# Substitutions in a minibinder against a DUF4440 domain-containing protein

The target is a DUF4440 domain-containing protein from Alphaproteobacteria. The binding site is a largely hydrophobic surface of strands, bordered by loops, which the 84-residue starting minibinder covers mainly with helices 3 and 4. All structures and outcomes here are computed predictions, and none has been tested experimentally.

Target sequence: MSKSVALLASALLGLSVLPASPALAADPAPAVGDLPSAGGAAVAEFRRQVDALYRMKEAAFARDDADTIVDRFYTRDAITFGPEGKPVIGREAFRDEYRNVVKIANVKVEPVATHVGTDAAWEWVNFRAFPKDKTQKPFTFIMLFVFAKKDGHWISGGDAYTVGEFPKAG

Starting binder sequence: SFDRSFESLLARFLYDLFSDFFPRFFPPFSKNGKNGGELERLFREFIEGFKAIFEYARKKNFSPDDAMQILVALLLFFLLRLQR

Here is the predicted structure of the unmutated complex.
Amino acid sequence: MSKSVALLASALLGLSVLPASPALAADPAPAVGDLPSAGGAAVAEFRRQVDALYRMKEAAFARDDADTIVDRFYTRDAITFGPEGKPVIGREAFRDEYRNVVKIANVKVEPVATHVGTDAAWEWVNFRAFPKDKTQKPFTFIMLFVFAKKDGHWISGGDAYTVGEFPKAG
Amino acid sequence: SFDRSFESLLARFLYDLFSDFFPRFFPPFSKNGKNGGELERLFREFIEGFKAIFEYARKKNFSPDDAMQILVALLLFFLLRLQR
């Protein structure tokens, strides 16, 4: 079973990498004066900015501060996909749920896999929740964050999450 | 619009693939079992989310490569969710 699912998942992933534009086939080779450093610097800057967003969200949970999360972590038109599966569009629609959840738990964001593009990025995390009520057990979400870059600044375009945890490398 | 025709064809292709493939390999989620209706609901919700992210990428003017990376990641999220 799992091998067959993995094969089909790989085929779907291969399908989704199909060229979206034939014009991209003409990328030139680097010229003698070209320096290939911009990609690495852009990824490092993404890491710094997004880690700061994660630390801000973690601190905001510790303070029961939903408004900072909604106002500073997300773009105005961000989209989230909770366990129900239907998209919730617009960060204002997140506010009431965040006001509830910041009172319930502290959180820790643990990145697992990352892709940084020119205009957008994604990052898989284990989003760990530690209930403030000590009689309740910690739990984890598998969470995909989407980030958009505007004027050099990375901000989340939303997320998708479900109960679960990425396995650790064996 | 980054081709509504392409979006529609991709969405239809994924719907057909999951509608046929998934029930055969995961009997608890077949259309004939108690989980069949839930699988169809989850797949419709995935397509709804796929379209929402695609429209977000268009509104933000993401490059085609970046948009496809986000959509691939969303597909992986859906597959991981179905394992639960």

Each round modifies the baseline, meaning the best design so far, and is compared with it. Substitutions are always in the binder.

## 1. Y56->L + S63->H

Y56, in helix 3, hydrogen-bonds to target T75 and rests against D77, I79 and G157. Loop residue S63 makes a backbone hydrogen bond to target D119. The variant is predicted to bind worse and is dropped.

It has no reliable placement on the target, so new contacts cannot be read. Leucine may cover the surface less well than a flat ring, but either substitution could be responsible.

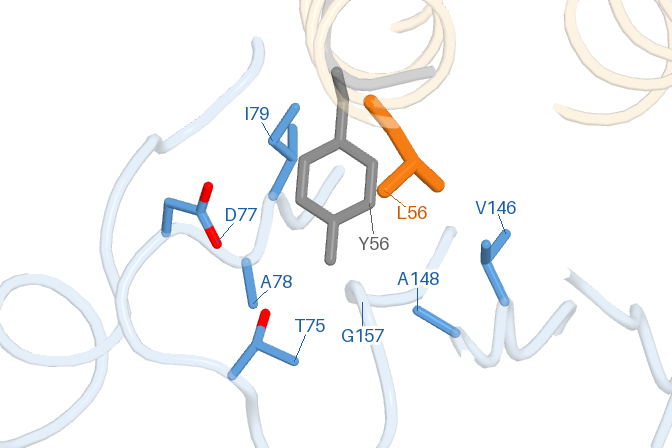
Y56->L overlaid on the baseline complex near target T75, D77, I79 and G157, with the old side chain gray, the new one orange and target residues blue. In every panel, a dashed line is a polar contact in that particular model; only those that persist from model to model count as bonds in the text.

## 2. F18->L

F18, in helix 1, only grazes target L12. Predicted binding is about the same with leucine, and the baseline stands.

L18 has no consistent target contact, the binder shifts, and its L80 loses contact with target F166. The ring at position 18 appears to add little to the interface.

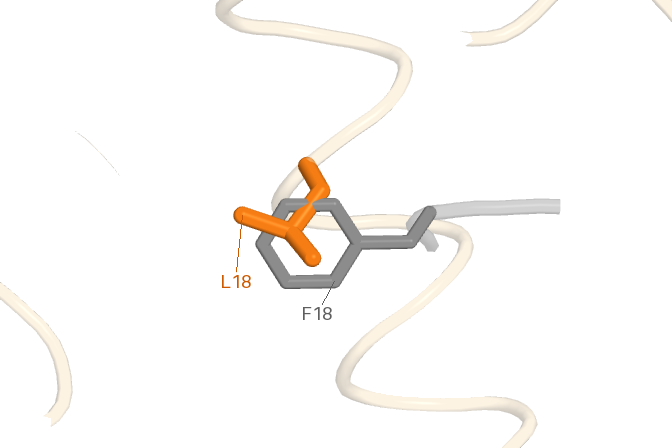
F18->L, with no target residue near enough to draw.

## 3. Y56->R

This round changes Y56 alone, removing the ring that lies against target D77, I79 and G157 and the hydroxyl that reaches T75. The result is a poorer predicted binder, which is set aside.

No dependable binding arrangement emerges. Although arginine could in principle pair with target D77, a flexible, charged side chain probably replaces the ring's packing poorly.

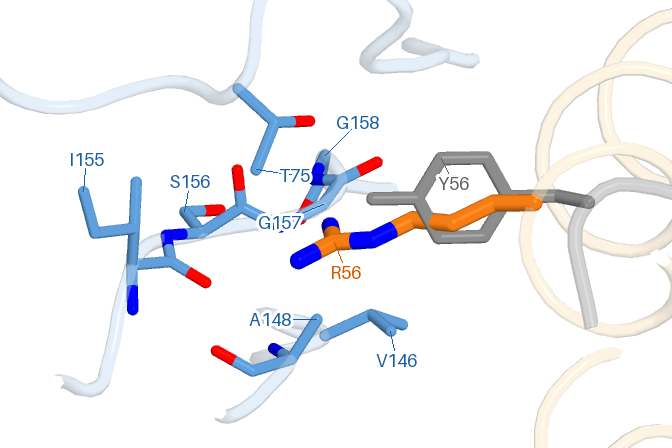
Y56->R overlaid on the baseline complex, near target T75, V146, A148 and G157.

## 4. Q69->V

Q69, in helix 4, lies against target H115 and hydrogen-bonds to W122. With valine the design is predicted to bind worse, so glutamine stays.

The variant's position on the target is uncertain. Valine is shorter, has no side-chain group for hydrogen bonding and is less suited to a helix, any of which could account for the loss.

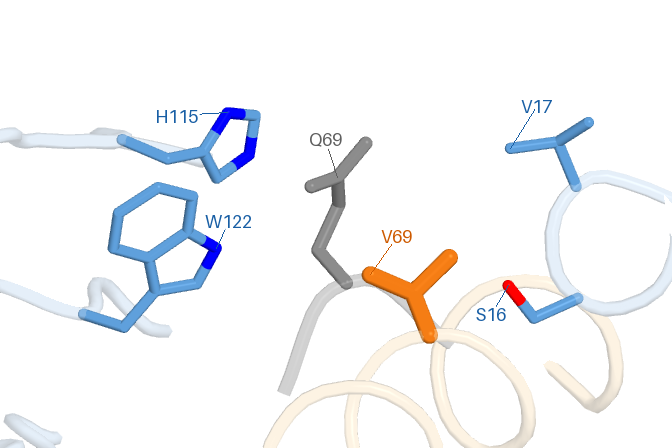
Q69->V overlaid on the baseline complex, near target H115 and W122.

## 5. L76->S

L76, in helix 4, makes only marginal contact with target W124. Serine gives a better predicted binder, which becomes the baseline.

S76 itself just brushes target L15, A29 and P30. The binder shifts, bringing its M68 and Q69 against target L35 and its V72 against V32, while its E45 leaves target K86. A smaller side chain may make room for the target's N-terminal stretch, so the benefit is probably indirect.

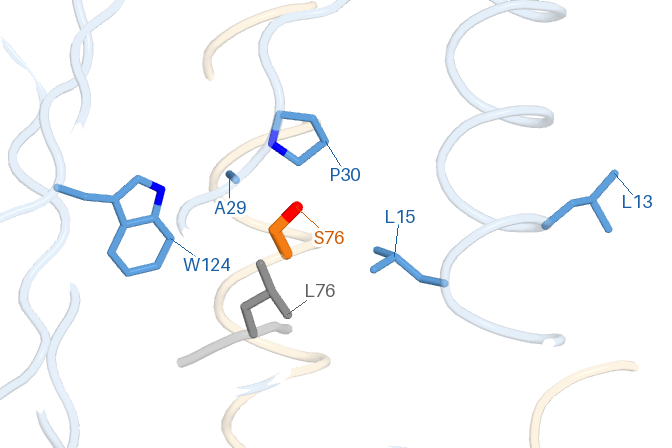
L76->S, with target L15, A29, P30 and W124.

## 6. N61->G

N61 sits in the loop between helices 3 and 4 and has only a glancing contact with target D119. The glycine variant is predicted to bind far worse and is discarded.

It cannot be placed reliably, and so slight a contact does not explain the result. Glycine may loosen the loop that positions binder F62 and the start of helix 4.

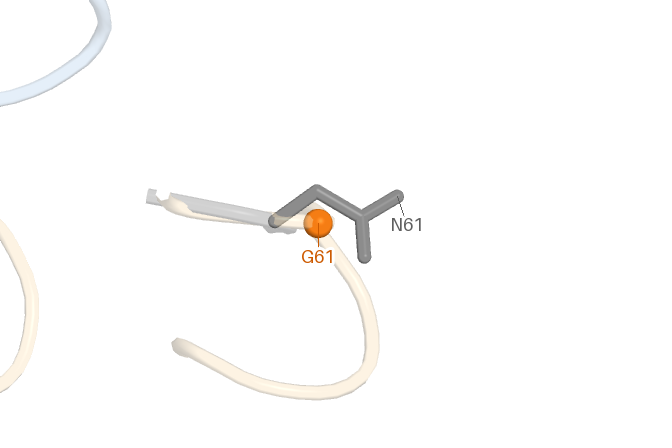
N61->G, with no target residue within drawing range.

## 7. G49->L

G49, in helix 3, has no side chain and scarcely reaches target F81 and P87. The design with leucine is a far better predicted binder and takes over as the baseline.

L49 presses against target F81. Binder I53 also regains contact with target I79, while binder R81 loses T162. Leucine likely fills an empty space beside the aromatic ring, and it favors a helix much more than glycine does.

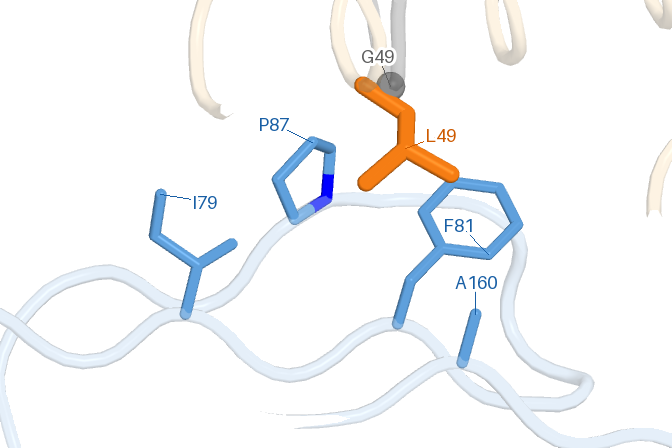
G49->L, with target I79, F81, P87 and A160.

## 8. S76->T

In the current baseline, S76 lightly touches target W124. Threonine leaves predicted binding essentially unchanged, and serine is retained.

T76 sits more firmly against W124, but binder Q69 loses a hydrogen bond that the baseline makes to the backbone of target V32. Both small polar residues seem to fit where leucine is less favorable.

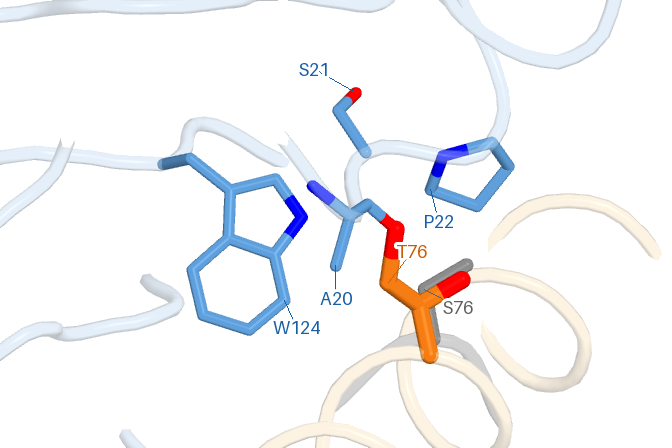
S76->T, with target A20, S21, P22 and W124.

## 9. K60->Q

K60, in helix 3, forms a salt bridge with target D77. The variant is predicted to bind about as well as the baseline and is not adopted.

Q60 gives up the salt bridge and only skims target A148. The ion pair therefore seems dispensable, as is common where water competes for charged groups at the edge of an interface.

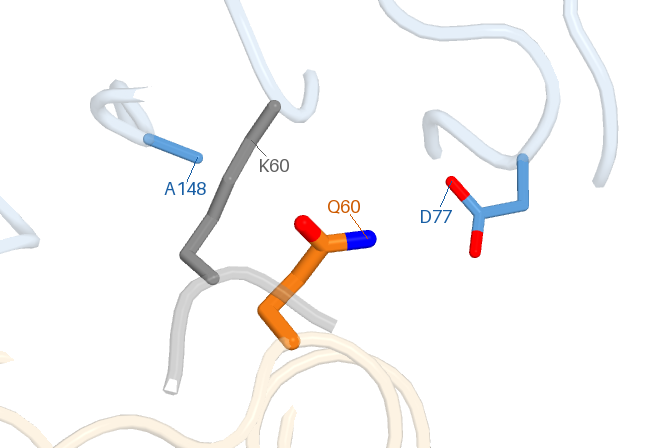
K60->Q, with target D77 and A148.

## 10. E45->K + L49->I

Both positions are in helix 3, where E45 contacts target F81 and G85 and L49 also meets F81. Together the substitutions make a far poorer predicted binder, and neither is kept.

The prediction yields no trustworthy complex. Isoleucine branches close to the backbone and may fit F81 badly, while lysine reverses a charge near target K86 and could be repelled. This round cannot separate the two effects.

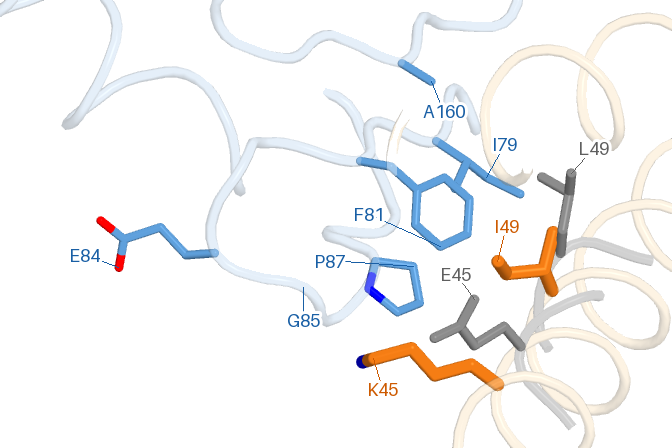
E45->K + L49->I, with target F81, E84, G85 and P87.

## 11. F77->V + R84->T

F77, in helix 4, nestles among target F81, W124, A160, Y161 and T162. The binder's terminal R84 has only faint contact with target I142 and V163 to E165. The variant is predicted to bind much worse, so the baseline holds.

V77 touches target W124, L144 and A160 but misses F81, Y161 and T162, and T84 has no lasting contact. The binder shifts, and its L49, A52 and S76 settle against target P87, I89 and W124, respectively. Loss of the large ring is the likelier cause, although it is not tested alone.

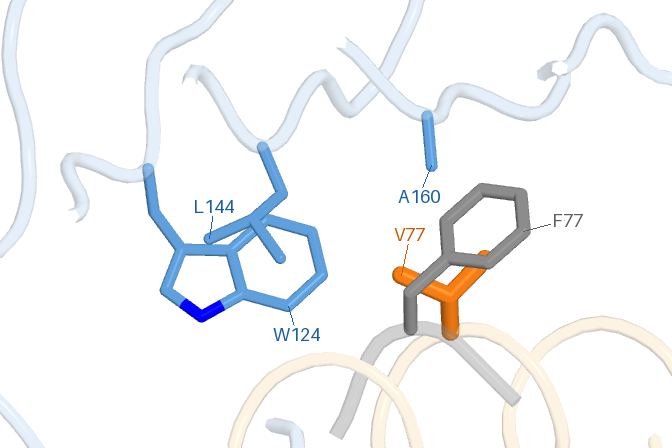
F77->V, with target W124, L144 and A160.

## 12. I53->W + K60->H

In helix 3, I53 contacts target I79, and K60 makes its salt bridge with D77. This design is predicted to bind better, and both substitutions enter the baseline.

W53 keeps I79 and extends over target V146, G157 and G158. H60 lies against target D77 and hydrogen-bonds to it. Binder L49 gains target P87, while binder Q69 loses its bond to the V32 backbone. Glycines leave a strand's surface open, which plausibly suits a broad indole ring, but the gain can only be assigned to the pair.

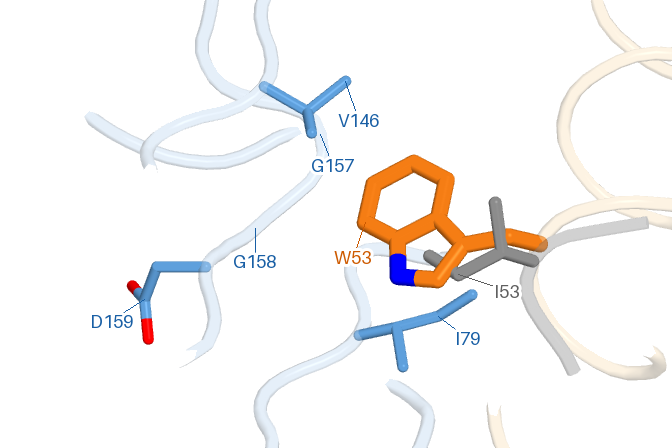
I53->W, with target I79, V146, G157 and G158.

## 13. L42->I

L42, in helix 3, makes no persistent contact with the target. Isoleucine is neutral for predicted binding and is not carried forward.

I42 also stays clear of the target. A conservative exchange away from the interface appears to be tolerated here.

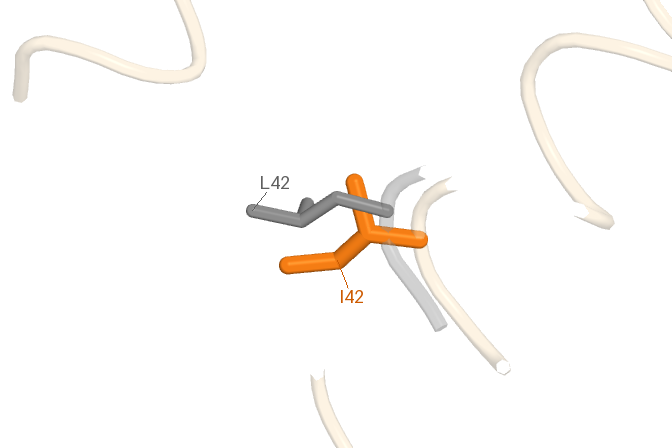
L42->I, with no target residue close enough to show.

## 14. Y56->F

Y56 still hydrogen-bonds to target T75 and lies over D77, I79 and G157. Phenylalanine gives a comparable predicted binder, and tyrosine remains in the baseline.

F56 loses the hydrogen bond but keeps the packing and adds target A148. Elsewhere, binder R81 loses contact with target F81. Together with the arginine and leucine variants, this suggests that the aromatic ring matters more than the hydroxyl, though the evidence from leucine is confounded by S63->H.

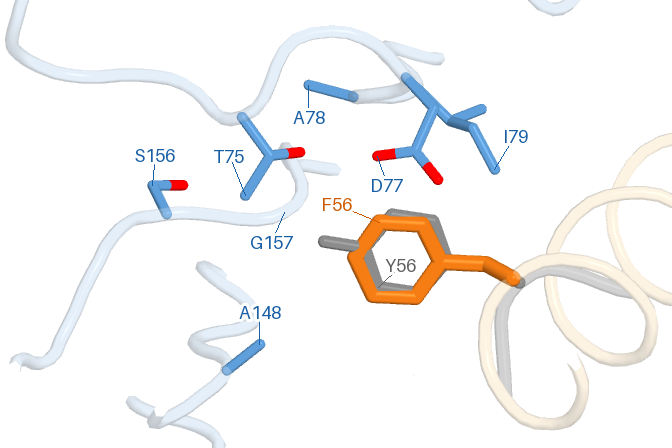
Y56->F, with target T75, D77, I79, A148 and G157.

## 15. R24->I + L80->I

R24, in helix 1, has no regular target partner, while L80, in helix 4, rests on target W124 and F166. Predicted binding shows no clear change, and the baseline is kept.

I24 remains off the interface. I80 holds W124 but loses F166, which suggests that the latter contact contributes little, unless the other substitution compensates.

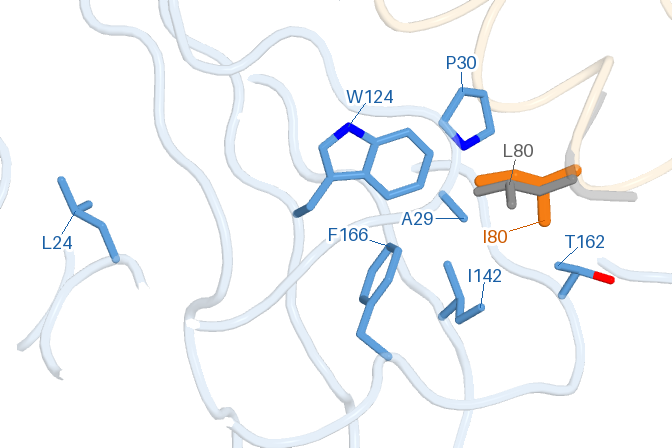
L80->I, with target W124, I142, T162 and F166.

## 16. E45->Q

E45 lies alongside target F81 and G85. With glutamine the design is predicted to bind much as before, so it does not replace the baseline.

Q45 keeps both contacts and adds a hydrogen bond to the G85 backbone, while binder R81 loses target F81. A negative charge seems unnecessary here. Whether a positive one is tolerated remains open, since lysine appears only with L49->I.

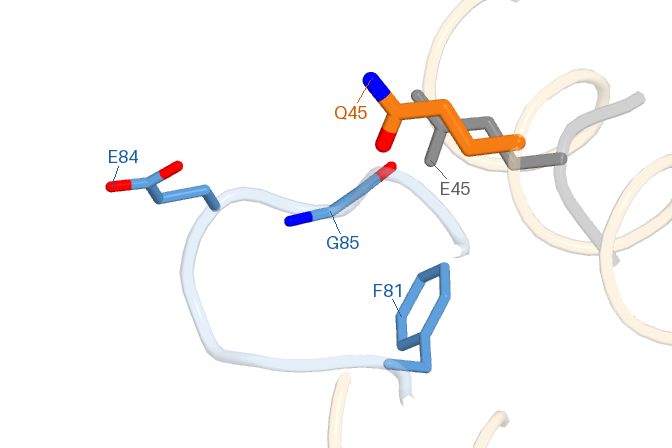
E45->Q, with target F81, E84 and G85.

## 17. L80->I

L80, which contacts target W124 and F166, is now replaced on its own. The variant is an equivalent predicted binder and is not taken up.

I80 again keeps W124 and loses F166. This supports the inference that either aliphatic side chain serves, with no need for compensation from R24->I.

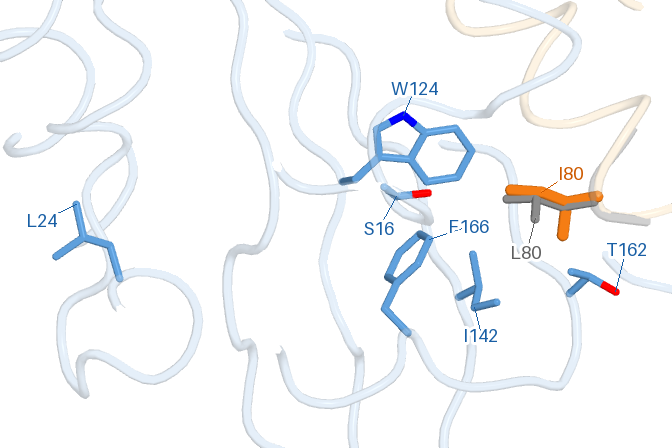
L80->I, with target W124, I142, T162 and F166 among the residues drawn.

## The best design

The best design comes from round 12 and carries G49->L + I53->W + K60->H + L76->S. It is predicted to bind far better than the starting design, and its interface is modelled with confidence.

Final binder sequence: SFDRSFESLLARFLYDLFSDFFPRFFPPFSKNGKNGGELERLFREFIELFKAWFEYARKHNFSPDDAMQILVALLSFFLLRLQR

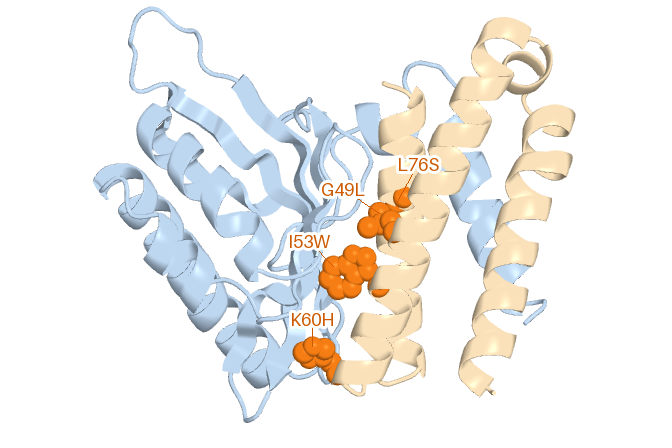
The whole final complex, with the target pale blue, the binder pale orange and the side chains that differ from the start shown as orange spheres.

## What the predictions favor

On helix 3, the predictions favor large side chains covering the target's strands. Leucine at 49, against target F81 and P87, gives the largest predicted gain. Position 56 favors an aromatic ring over target D77, I79 and G157. Tryptophan at 53, over target I79, V146, G157 and G158, is favored in combination with histidine at 60. Positions 45 and 60 both accept glutamine, so their charges appear optional.

On helix 4, the predictions favor glutamine at 69 beside target H115 and W122, and a small residue, serine or threonine, at 76. Phenylalanine is probably needed at 77, between target F81, W124 and T162, while leucine or isoleucine serves at 80. Binder F62, I70 and A73 add hydrophobic packing, and D66 hydrogen-bonds to the backbone of target T118 to A120, but these positions are untested.

The substitutions to avoid, by these predictions, are arginine at 56, valine at 69 and glycine at 61, along with the pairs Y56->L + S63->H, E45->K + L49->I and F77->V + R84->T. An added hydrogen bond does not by itself improve predicted binding, and a loop residue with little target contact can still matter greatly.